# Fitting a nanobody to an ArsR-type helix and loop

The surface this nanobody covers combines a helical face, bearing two glutamates, with a loop that presents an aspartate and a proline. It belongs to an HTH arsR-type domain-containing protein from Actinomycetes. Nothing here has been assayed: structures and binding effects alike are a model's predictions.

Target sequence: MAGRNLVGPEADALDLGTVFRALGDEHRRSVMTELAADRSDSERGCNSFDLPISKQTQTHHFRVLREAGLIDEIDYGNRKGIRLRRADIEKRFPGLLALLGAGPPADTAPR

Starting binder: DVQLQASGGGSVQAGGSLRLSCVASQNISIFKSLGWYRQVPGSQRERVALIWRTEISYAGSVEGRFTISRDNAKNSIYLQMNNLKPEDSAVYYCRANRLGGYWGQGTQVTVSS

Predicted starting complex, target first:
């Protein structure tokens, strides 16, 4: 199945300030935490993250992550897939993904 | 490694009520989200109700009629379905997600006119 990669920054153009702004939103950070935890770096459908937001807002969030260089977004016409840009992130920001996985628990568990 | 067991489906007349239950093999307090989804043959599975951290949301078609809840002591998630309509007939699935999602097996709900 042929998909079209949507445009994002080149690996050497990833910007720390842009990345921090992209990760400021709780829902975007939740997506990145799930992607970082999945060592296979498999392509995921946009709806697989169980976000409590409209489809329009979800599309915006994935665009922000793509434009920050954190994900590839692949357009198949009738759906989009996303994939973590792990190698690019690890090269430019060593340890960032590990920090995301080490953050506070994302669940609603009582203390 | 997390097992989710859904139950409580059945046949009911329009206007009736059912309560679905989903029991997890682990403490459900660890999950980022807990939800109920449904699917009719030939359609994609659609979200019905979701607890995401402390936020609860519903599909517009069920808002005011369905209530999602949880009981951490029983490792259970519930869907109370009131004022059921034939359009609510579907296989219902529970889902729990922390760093990846788990699905329960479906339970059939059939609402007759």
């Amino acid at each position: 199945m042929a998909g079209r990669n949507l445009v994002g920054p080149e690996a050497d153009a990833l910007d720390l300030g842009t990345v921090f702004r992209a990760l400021g939103d709780e829902h975007r950070r939740s997506v990145m935490t799930e992607l970082a935890a999945d060592r296979s770096d498999s392509e995921r459908g946009c709806n697989s993250f169980d976000l409590p937001i409209s489809k329009q807002t979800q599309t915006h969030h994935f665009r922000v992550l793509r434009e920050a260089g954190l994900i590839d977004e692949i357009d198949y016409g009738n759906r989009k897939g996303i994939r973590l840009r792990r190698a690019d992130i690890e090269k430019r920001f060593p340890g960032l993904l590990a920090l995301l996985g080490a953050g506070p628990p994302a669940d609603t568990a009582p203390r | 490694d997390v097992q989710l067991q859904a139950s409580g489906g059945g046949s009911v007349q329009a206007g009736g009520s059912l309560r679905l239950s989903c029991v997890a093999s682990q403490n459900i307090s660890i999950f980022k989200s807990l939800g109920w989804y449904r699917q009719v043959p030939g359609s994609q599975r659609e979200r019905v109700a979701l607890i995401w951290r402390t936020e609860i949301s519903y599909a517009g078609s069920v808002e005011g009629r369905f209530t999602i809840s949880r009981d951490n002591a029983k490792n259970s998630i519930y869907l109370q379905m009131n004022n059921l309509k034939p359009e609510d007939s579907a296989v219902y699935y529970c889902r729990a997600n922390r760093l990846g999602g788990y699905w329960g097996q479906g339970t059939q709900v059939t609402v007759s006119s």

Residues are numbered sequentially along each chain, without an antibody scheme. At the start, binder Trp52 lies against target Glu26, His27, Ser30 and Pro52, and binder Lys32 pairs with target Glu34. The binder's Tyr37, Arg95 and Asn97 converge on target Asp50. Each trial makes replacements in the best design so far, called the incumbent.

Trial 1. Carrying N97L and G100T in CDR3, the binder is predicted to interact more weakly with the target than the incumbent does. Binder Asn97 hydrogen-bonds to target Asp50, which a leucine side chain cannot do, while binder Gly100 only grazes target Glu34. Losing that bond is a plausible cost, but the variant has no reliable pose to inspect.

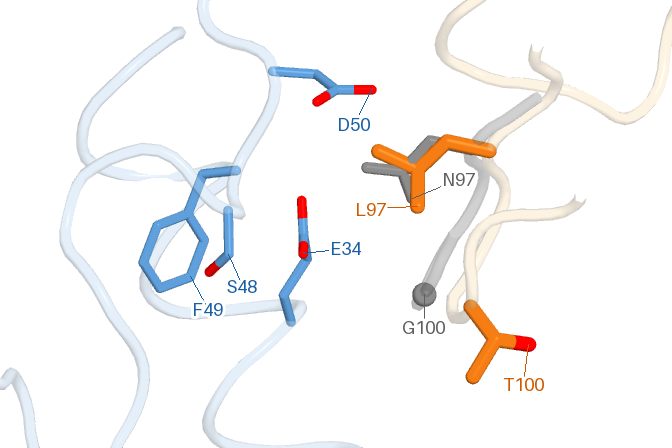
N97L and G100T beside target Glu34 and Asp50, with old side chains gray, new ones orange and target residues blue. In every panel, a dashed line is a polar contact in that particular model; the text goes by what most predictions agree on, which may be fewer bonds.

Trial 2. E55I in CDR2, with R95G in CDR3, severely impairs predicted binding. Binder Glu55 rests on target Pro52, and binder Arg95 forms a salt bridge with target Asp50 and a hydrogen bond to the target's Ser48 backbone. Glycine offers no substitute for that side chain. This may explain the loss, although the new contacts are uncertain.

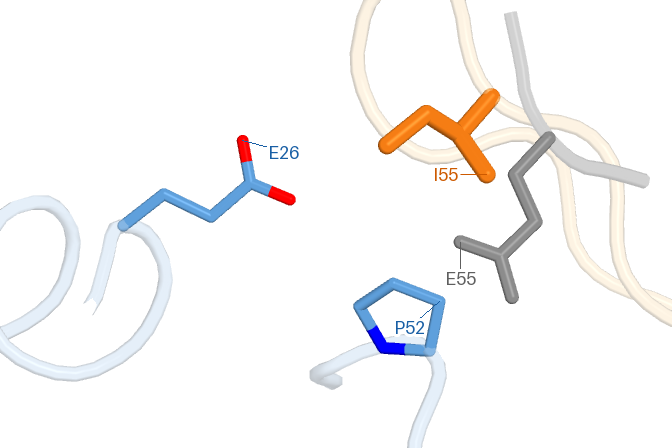
E55I near target Glu26 and Pro52.

Trial 3. The variant with L50N and W52Y, both in CDR2, loses much of its computed affinity. Binder Leu50 and Trp52 both lean on target Pro52, with the tryptophan also spanning the helical face. Smaller, more polar side chains might cover this surface less well, but the model cannot settle on a complex.

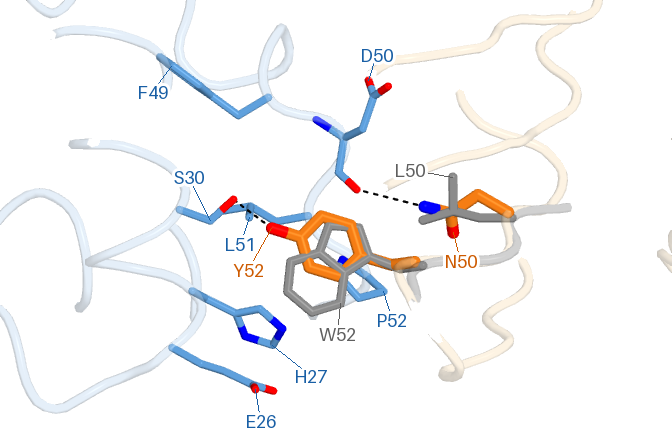
W52Y and L50N with target Glu26, His27, Ser30 and Pro52.

Trial 4. With N97D and L99E in CDR3, the modelled interaction is far weaker than the incumbent's. One acid replaces a hydrogen-bond partner of target Asp50, and the other replaces a leucine resting on target Ala37. No dependable pose emerges, though repulsion from this already acidic surface is a reasonable guess.

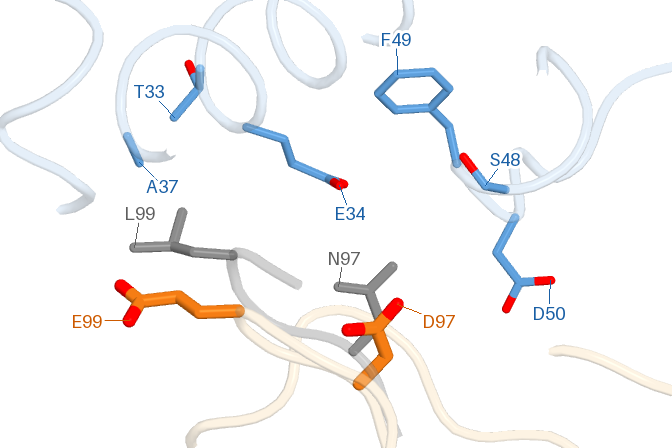
N97D and L99E near target Glu34, Ala37 and Asp50.

Trial 5. S57A in CDR2, with N97K in CDR3, improves predicted binding, and both are carried forward. Binder Ala57 sits against target Pro52, which serine only brushed. Where Asn97 hydrogen-bonded to target Asp50, Lys97 forms salt bridges with target Glu34 and Asp50 and bonds to the backbone of target Ser48 and Phe49. Reaching both acids may outweigh the nearby positive charge of target Arg44. Binder Glu55 also gains a hydrogen bond to target His27, while binder Arg95 loses its packing against Asp50. Neither replacement can take sole credit.

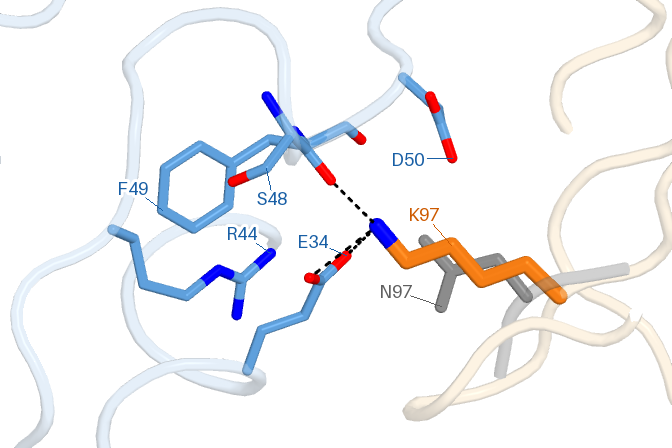
N97K among target Glu34, Arg44, Ser48, Phe49 and Asp50.

Trial 6. The CDR2 variant with L50F and E55T suffers a large drop in predicted affinity. Binder Phe50 touches target Leu51 as well as Pro52, but binder Thr55 lacks the hydrogen bond to target His27. Binder Ala57 also leaves Pro52, and binder Lys97 loses its backbone bonds, suggesting that the pair disturbs the wider fit.

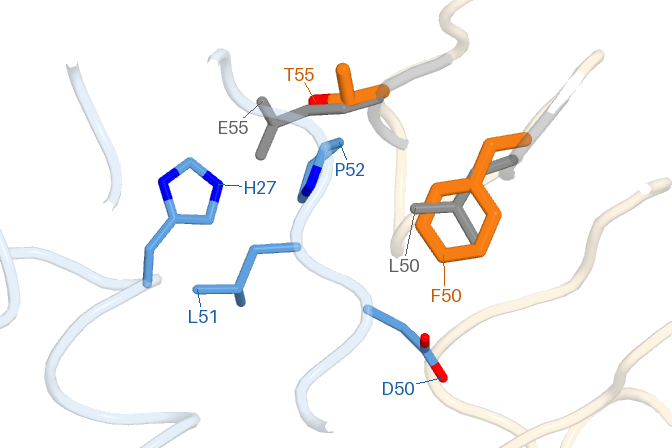
L50F and E55T beside target His27, Leu51 and Pro52.

Trial 7. Carrying S29T and K32R in CDR1, the binder roughly matches the incumbent in computed binding, so the incumbent stays. Binder Arg32 keeps lysine's hydrogen bond to target Ser30 but drops the salt bridge with target Glu34. Binder Thr29 skims target Asp107, where serine had no steady contact. The bridge from position 32 may therefore be dispensable here.

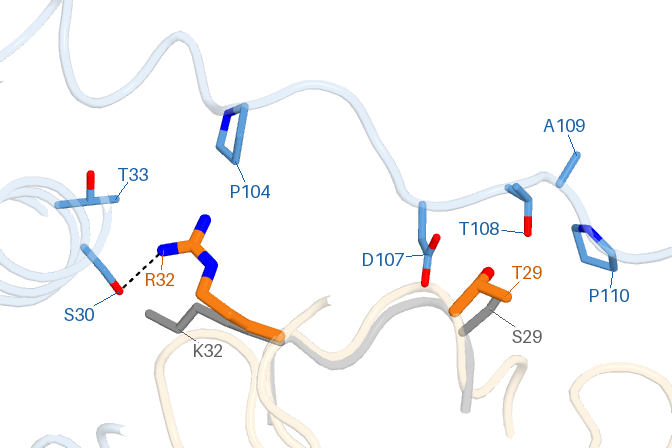
K32R and S29T with target Ser30, Thr33 and Asp107.

Trial 8. S33N in CDR1, with E55N in CDR2, greatly weakens modelled binding. Binder Ser33 is just within reach of target Asp50, and binder Glu55 bonds to target His27 while lying against Pro52. Asparagine might crowd the first site or fall short at the second, but without a trustworthy pose the cause is unclear.

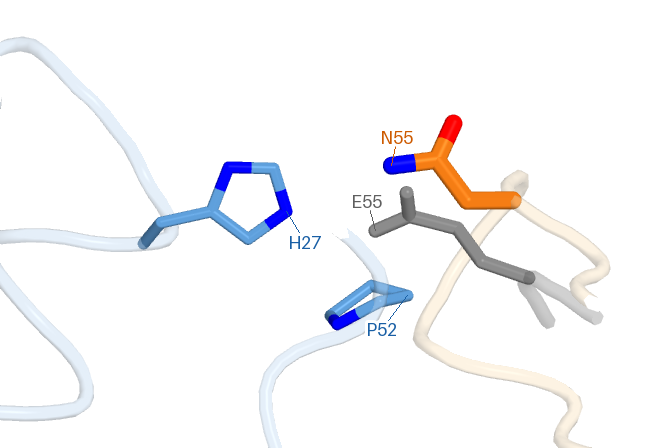
E55N next to target His27 and Pro52.

Trial 9. The variant with A57Y in CDR2 and K97S in CDR3 is predicted to lose a great deal of affinity. Binder Tyr57 still meets target Pro52. Binder Ser97 offers target Asp50 a hydrogen bond, but both of lysine's salt bridges are gone. A short, neutral side chain probably serves these acids poorly, though tyrosine's bulk could contribute.

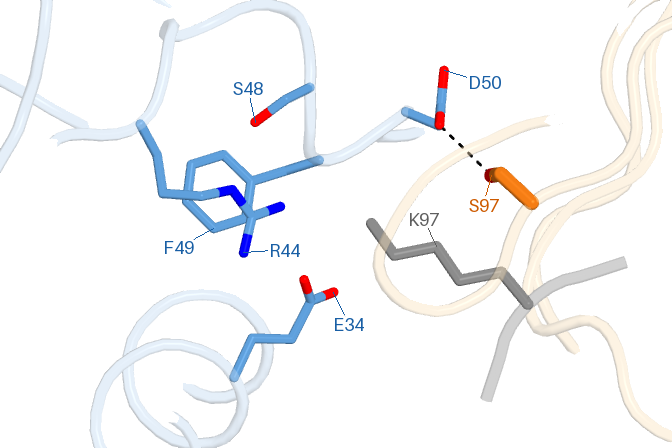
K97S among target Glu34, Arg44 and Asp50.

Trial 10. With L50H in CDR2 and L99I in CDR3, the expected interaction is weaker than the incumbent's. Binder His50 trades target Pro52 for packing and a backbone hydrogen bond at target Asp50. In the incumbent, binder Leu99 covers target Glu34 and Ala37, whereas isoleucine retains only Glu34. Binder Lys97 also loses its bond to target Phe49. The new contacts apparently fail to repay these losses.

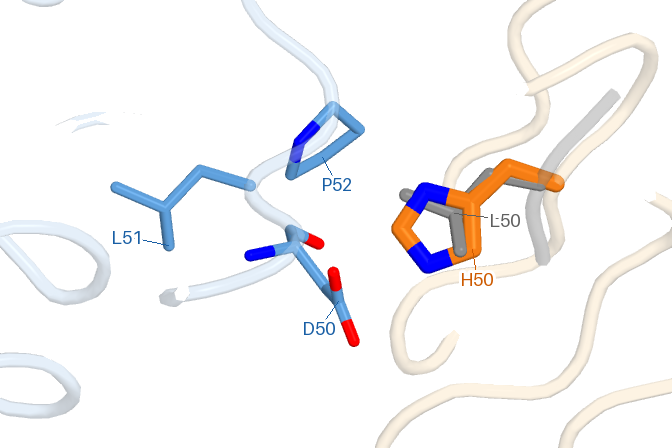
L50H beside target Asp50, Leu51 and Pro52.

Trial 11. The variant with L34V in CDR1 and L50N in CDR2 gains predicted affinity and becomes the incumbent. Binder Asn50 gives up leucine's contact with target Pro52 and hydrogen-bonds to the backbone of target Asp50, a suitable job for a small amide. Binder position 34 has no steady target contact before or after, so any effect there is probably indirect. Binder Arg95 and Lys97 gain packing on target Asp50 and Phe49, respectively, while Lys97 loses its backbone bonds and its Asp50 salt bridge. These mixed changes do not fully explain the gain.

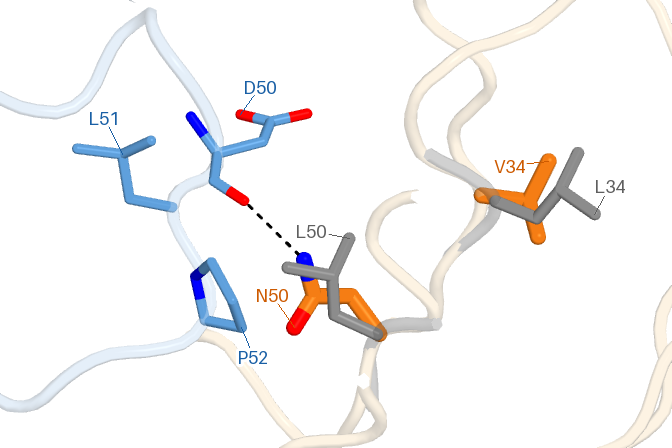
L50N and L34V with target Asp50, Leu51 and Pro52.

Trial 12. N50L in CDR2, with K97S in CDR3, sharply reduces computed binding. Binder Leu50 returns to target Pro52, surrendering the backbone bond. Binder Ser97 hydrogen-bonds to target Asp50 but lacks lysine's salt bridge with target Glu34 and its packing on the loop. The echo of trial 9 suggests that lysine matters, although neither trial changes it alone.

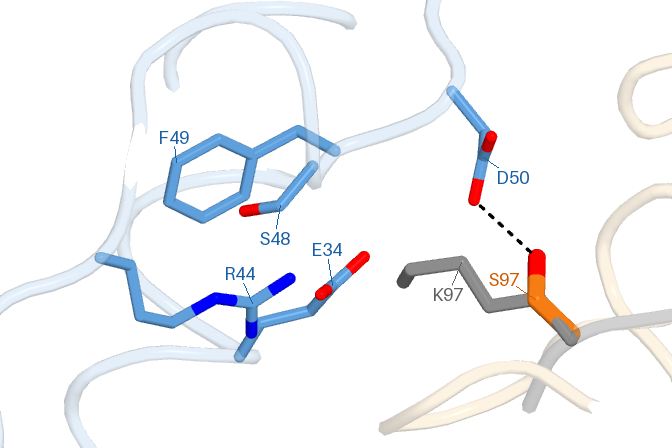
K97S near target Glu34, Phe49 and Asp50.

Trial 13. The variant with A57E in CDR2 and L99F in CDR3 has far lower modelled affinity. Binder Ala57 fits against target Pro52, and binder Leu99 against target Glu34 and Ala37. A charge at the first site or a rigid ring at the second could spoil that fit, but the variant cannot be placed reliably.

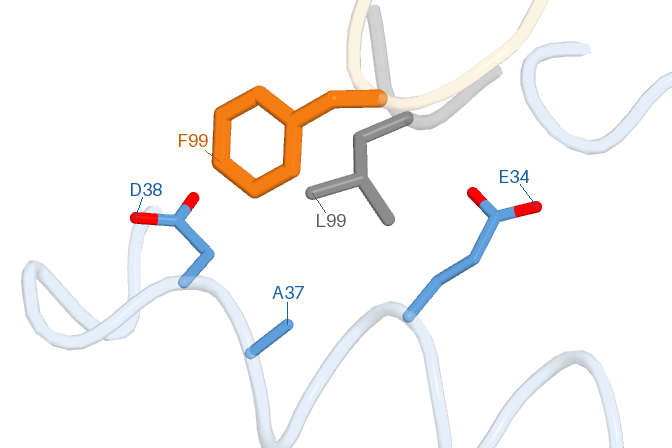
L99F, laid onto the earlier design's pose, near target Glu34, Ala37 and Asp38.

Trial 14. Carrying A57N and L99T at those same positions, the binder is predicted to hold the target far more weakly than the incumbent does. Binder Asn57 stays against target Pro52 and adds a hydrogen bond to its backbone. Binder Thr99, however, loses target Ala37 and only grazes target Glu34 and Arg44. The extra bond may be poor compensation for leucine's nonpolar coverage.

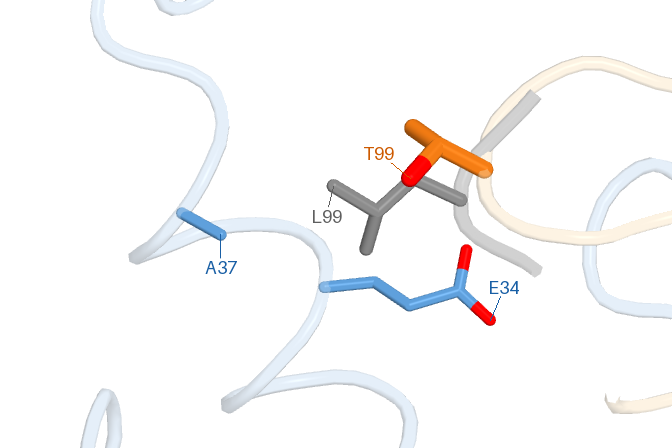
L99T beside target Glu34 and Ala37.

Trial 15. W52Y in CDR2, with K97D in CDR3, badly impairs predicted binding and leaves no convincing pose. Tyrosine offers less surface than binder Trp52, which spans target Glu26, His27, Ser30, Leu51 and Pro52. Aspartate reverses the charge facing target Glu34 and Asp50. Either could be costly. Because L50N is accepted in trial 11, W52Y also looks the likelier problem in trial 3.

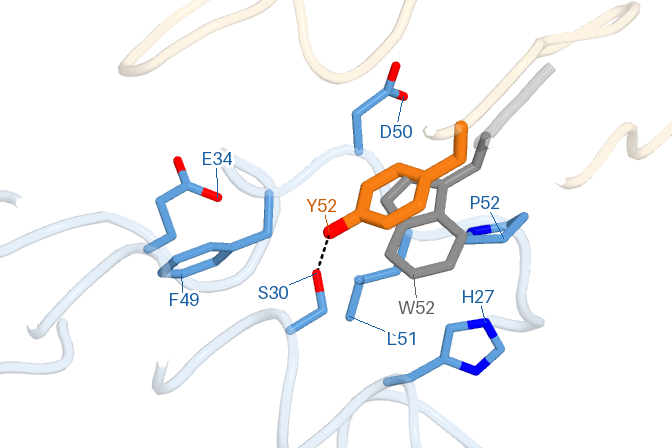
W52Y among target His27, Ser30, Leu51 and Pro52.

Trial 16. The variant with S33A in CDR1 and L99V in CDR3 loses computed affinity. Binder position 33 remains at the fringe of target Asp50. Binder Val99 merely brushes target Glu34 and Arg44, where leucine lay against Glu34 and Ala37. Since valine is also nonpolar, this hints that reach and shape matter at position 99.

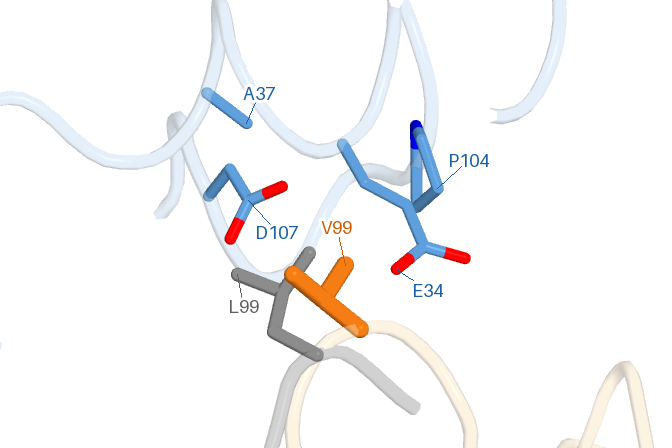
L99V with target Glu34 and Ala37.

Trial 17. With R53D and A57R in CDR2, the modelled interaction falls far below the incumbent's. Binder Arg53 forms a salt bridge with target Glu26, which aspartate would tend to repel. Arginine at binder position 57 puts a long, charged chain where a methyl group meets target Pro52. Both are plausible liabilities, though the new arrangement is unresolved.

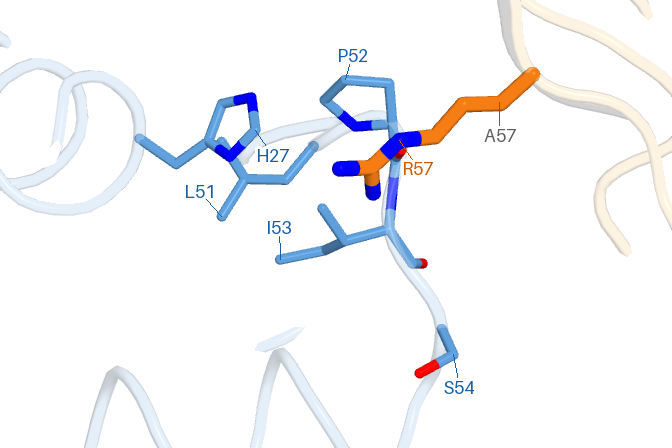
A57R, laid onto the earlier design's pose, near target His27, Pro52 and Ile53.

Trial 18. K32Q in CDR1, with R95L in CDR3, weakens predicted binding. Binder Gln32 keeps the hydrogen bond to target Ser30, and binder Leu95 still lies against target Asp50, but the salt bridges from these positions to Glu34 and Asp50 vanish. The binder's Ser33, Tyr37 and Asn50 gain contacts with Asp50 as its Lys97 loses packing there. Neutral contacts seem unable to make up for the missing charges.

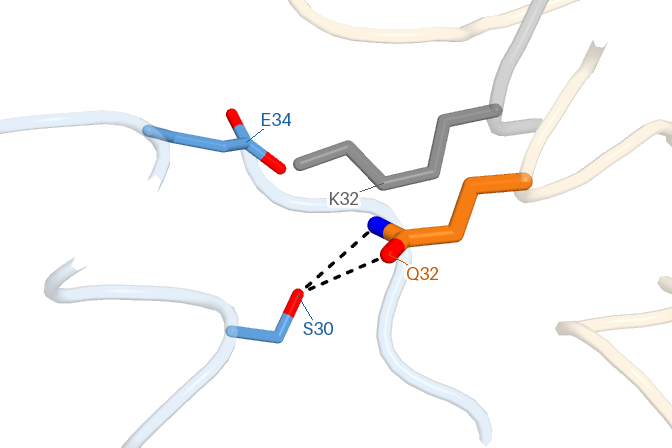
K32Q beside target Ser30 and Glu34.

The best design overall comes from trial 11 and carries L34V, L50N, S57A and N97K. It is predicted to bind far better than the starting nanobody, with moderate confidence in the modelled interface.

Final binder: DVQLQASGGGSVQAGGSLRLSCVASQNISIFKSVGWYRQVPGSQRERVANIWRTEIAYAGSVEGRFTISRDNAKNSIYLQMNNLKPEDSAVYYCRAKRLGGYWGQGTQVTVSS

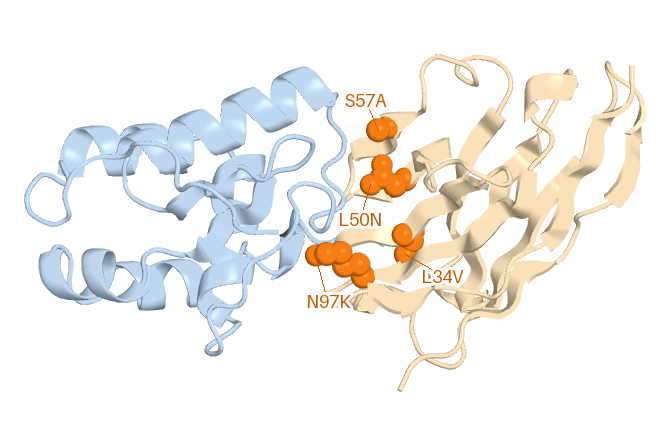
The final complex, with the target pale blue, the binder pale orange and side chains that differ from the start as orange spheres.

Against this target, the predictions favor positive side chains facing the acids: binder Arg53 at target Glu26, binder Lys32 and Lys97 at target Glu34, and binder Arg95 at target Asp50. Arginine appears tolerable at position 32, while lysine at 97 has the length to meet both helix and loop.

Around target Pro52, they favor the binder's broad Trp52, compact Ala57 and Glu55, which also hydrogen-bonds to target His27. Binder Asn50, accepted together with Val34, supplies a small polar partner for the loop backbone. Binder Leu99 provides the nonpolar reach to cover target Glu34 and Ala37.

The predictions argue against new acids at binder positions 53, 97 or 99, removing the charge at 95 or 97, shortening 52, 55 or 99, and adding bulk at 50 or 57. Every trial changes two residues together, so each preference at a single position remains an inference.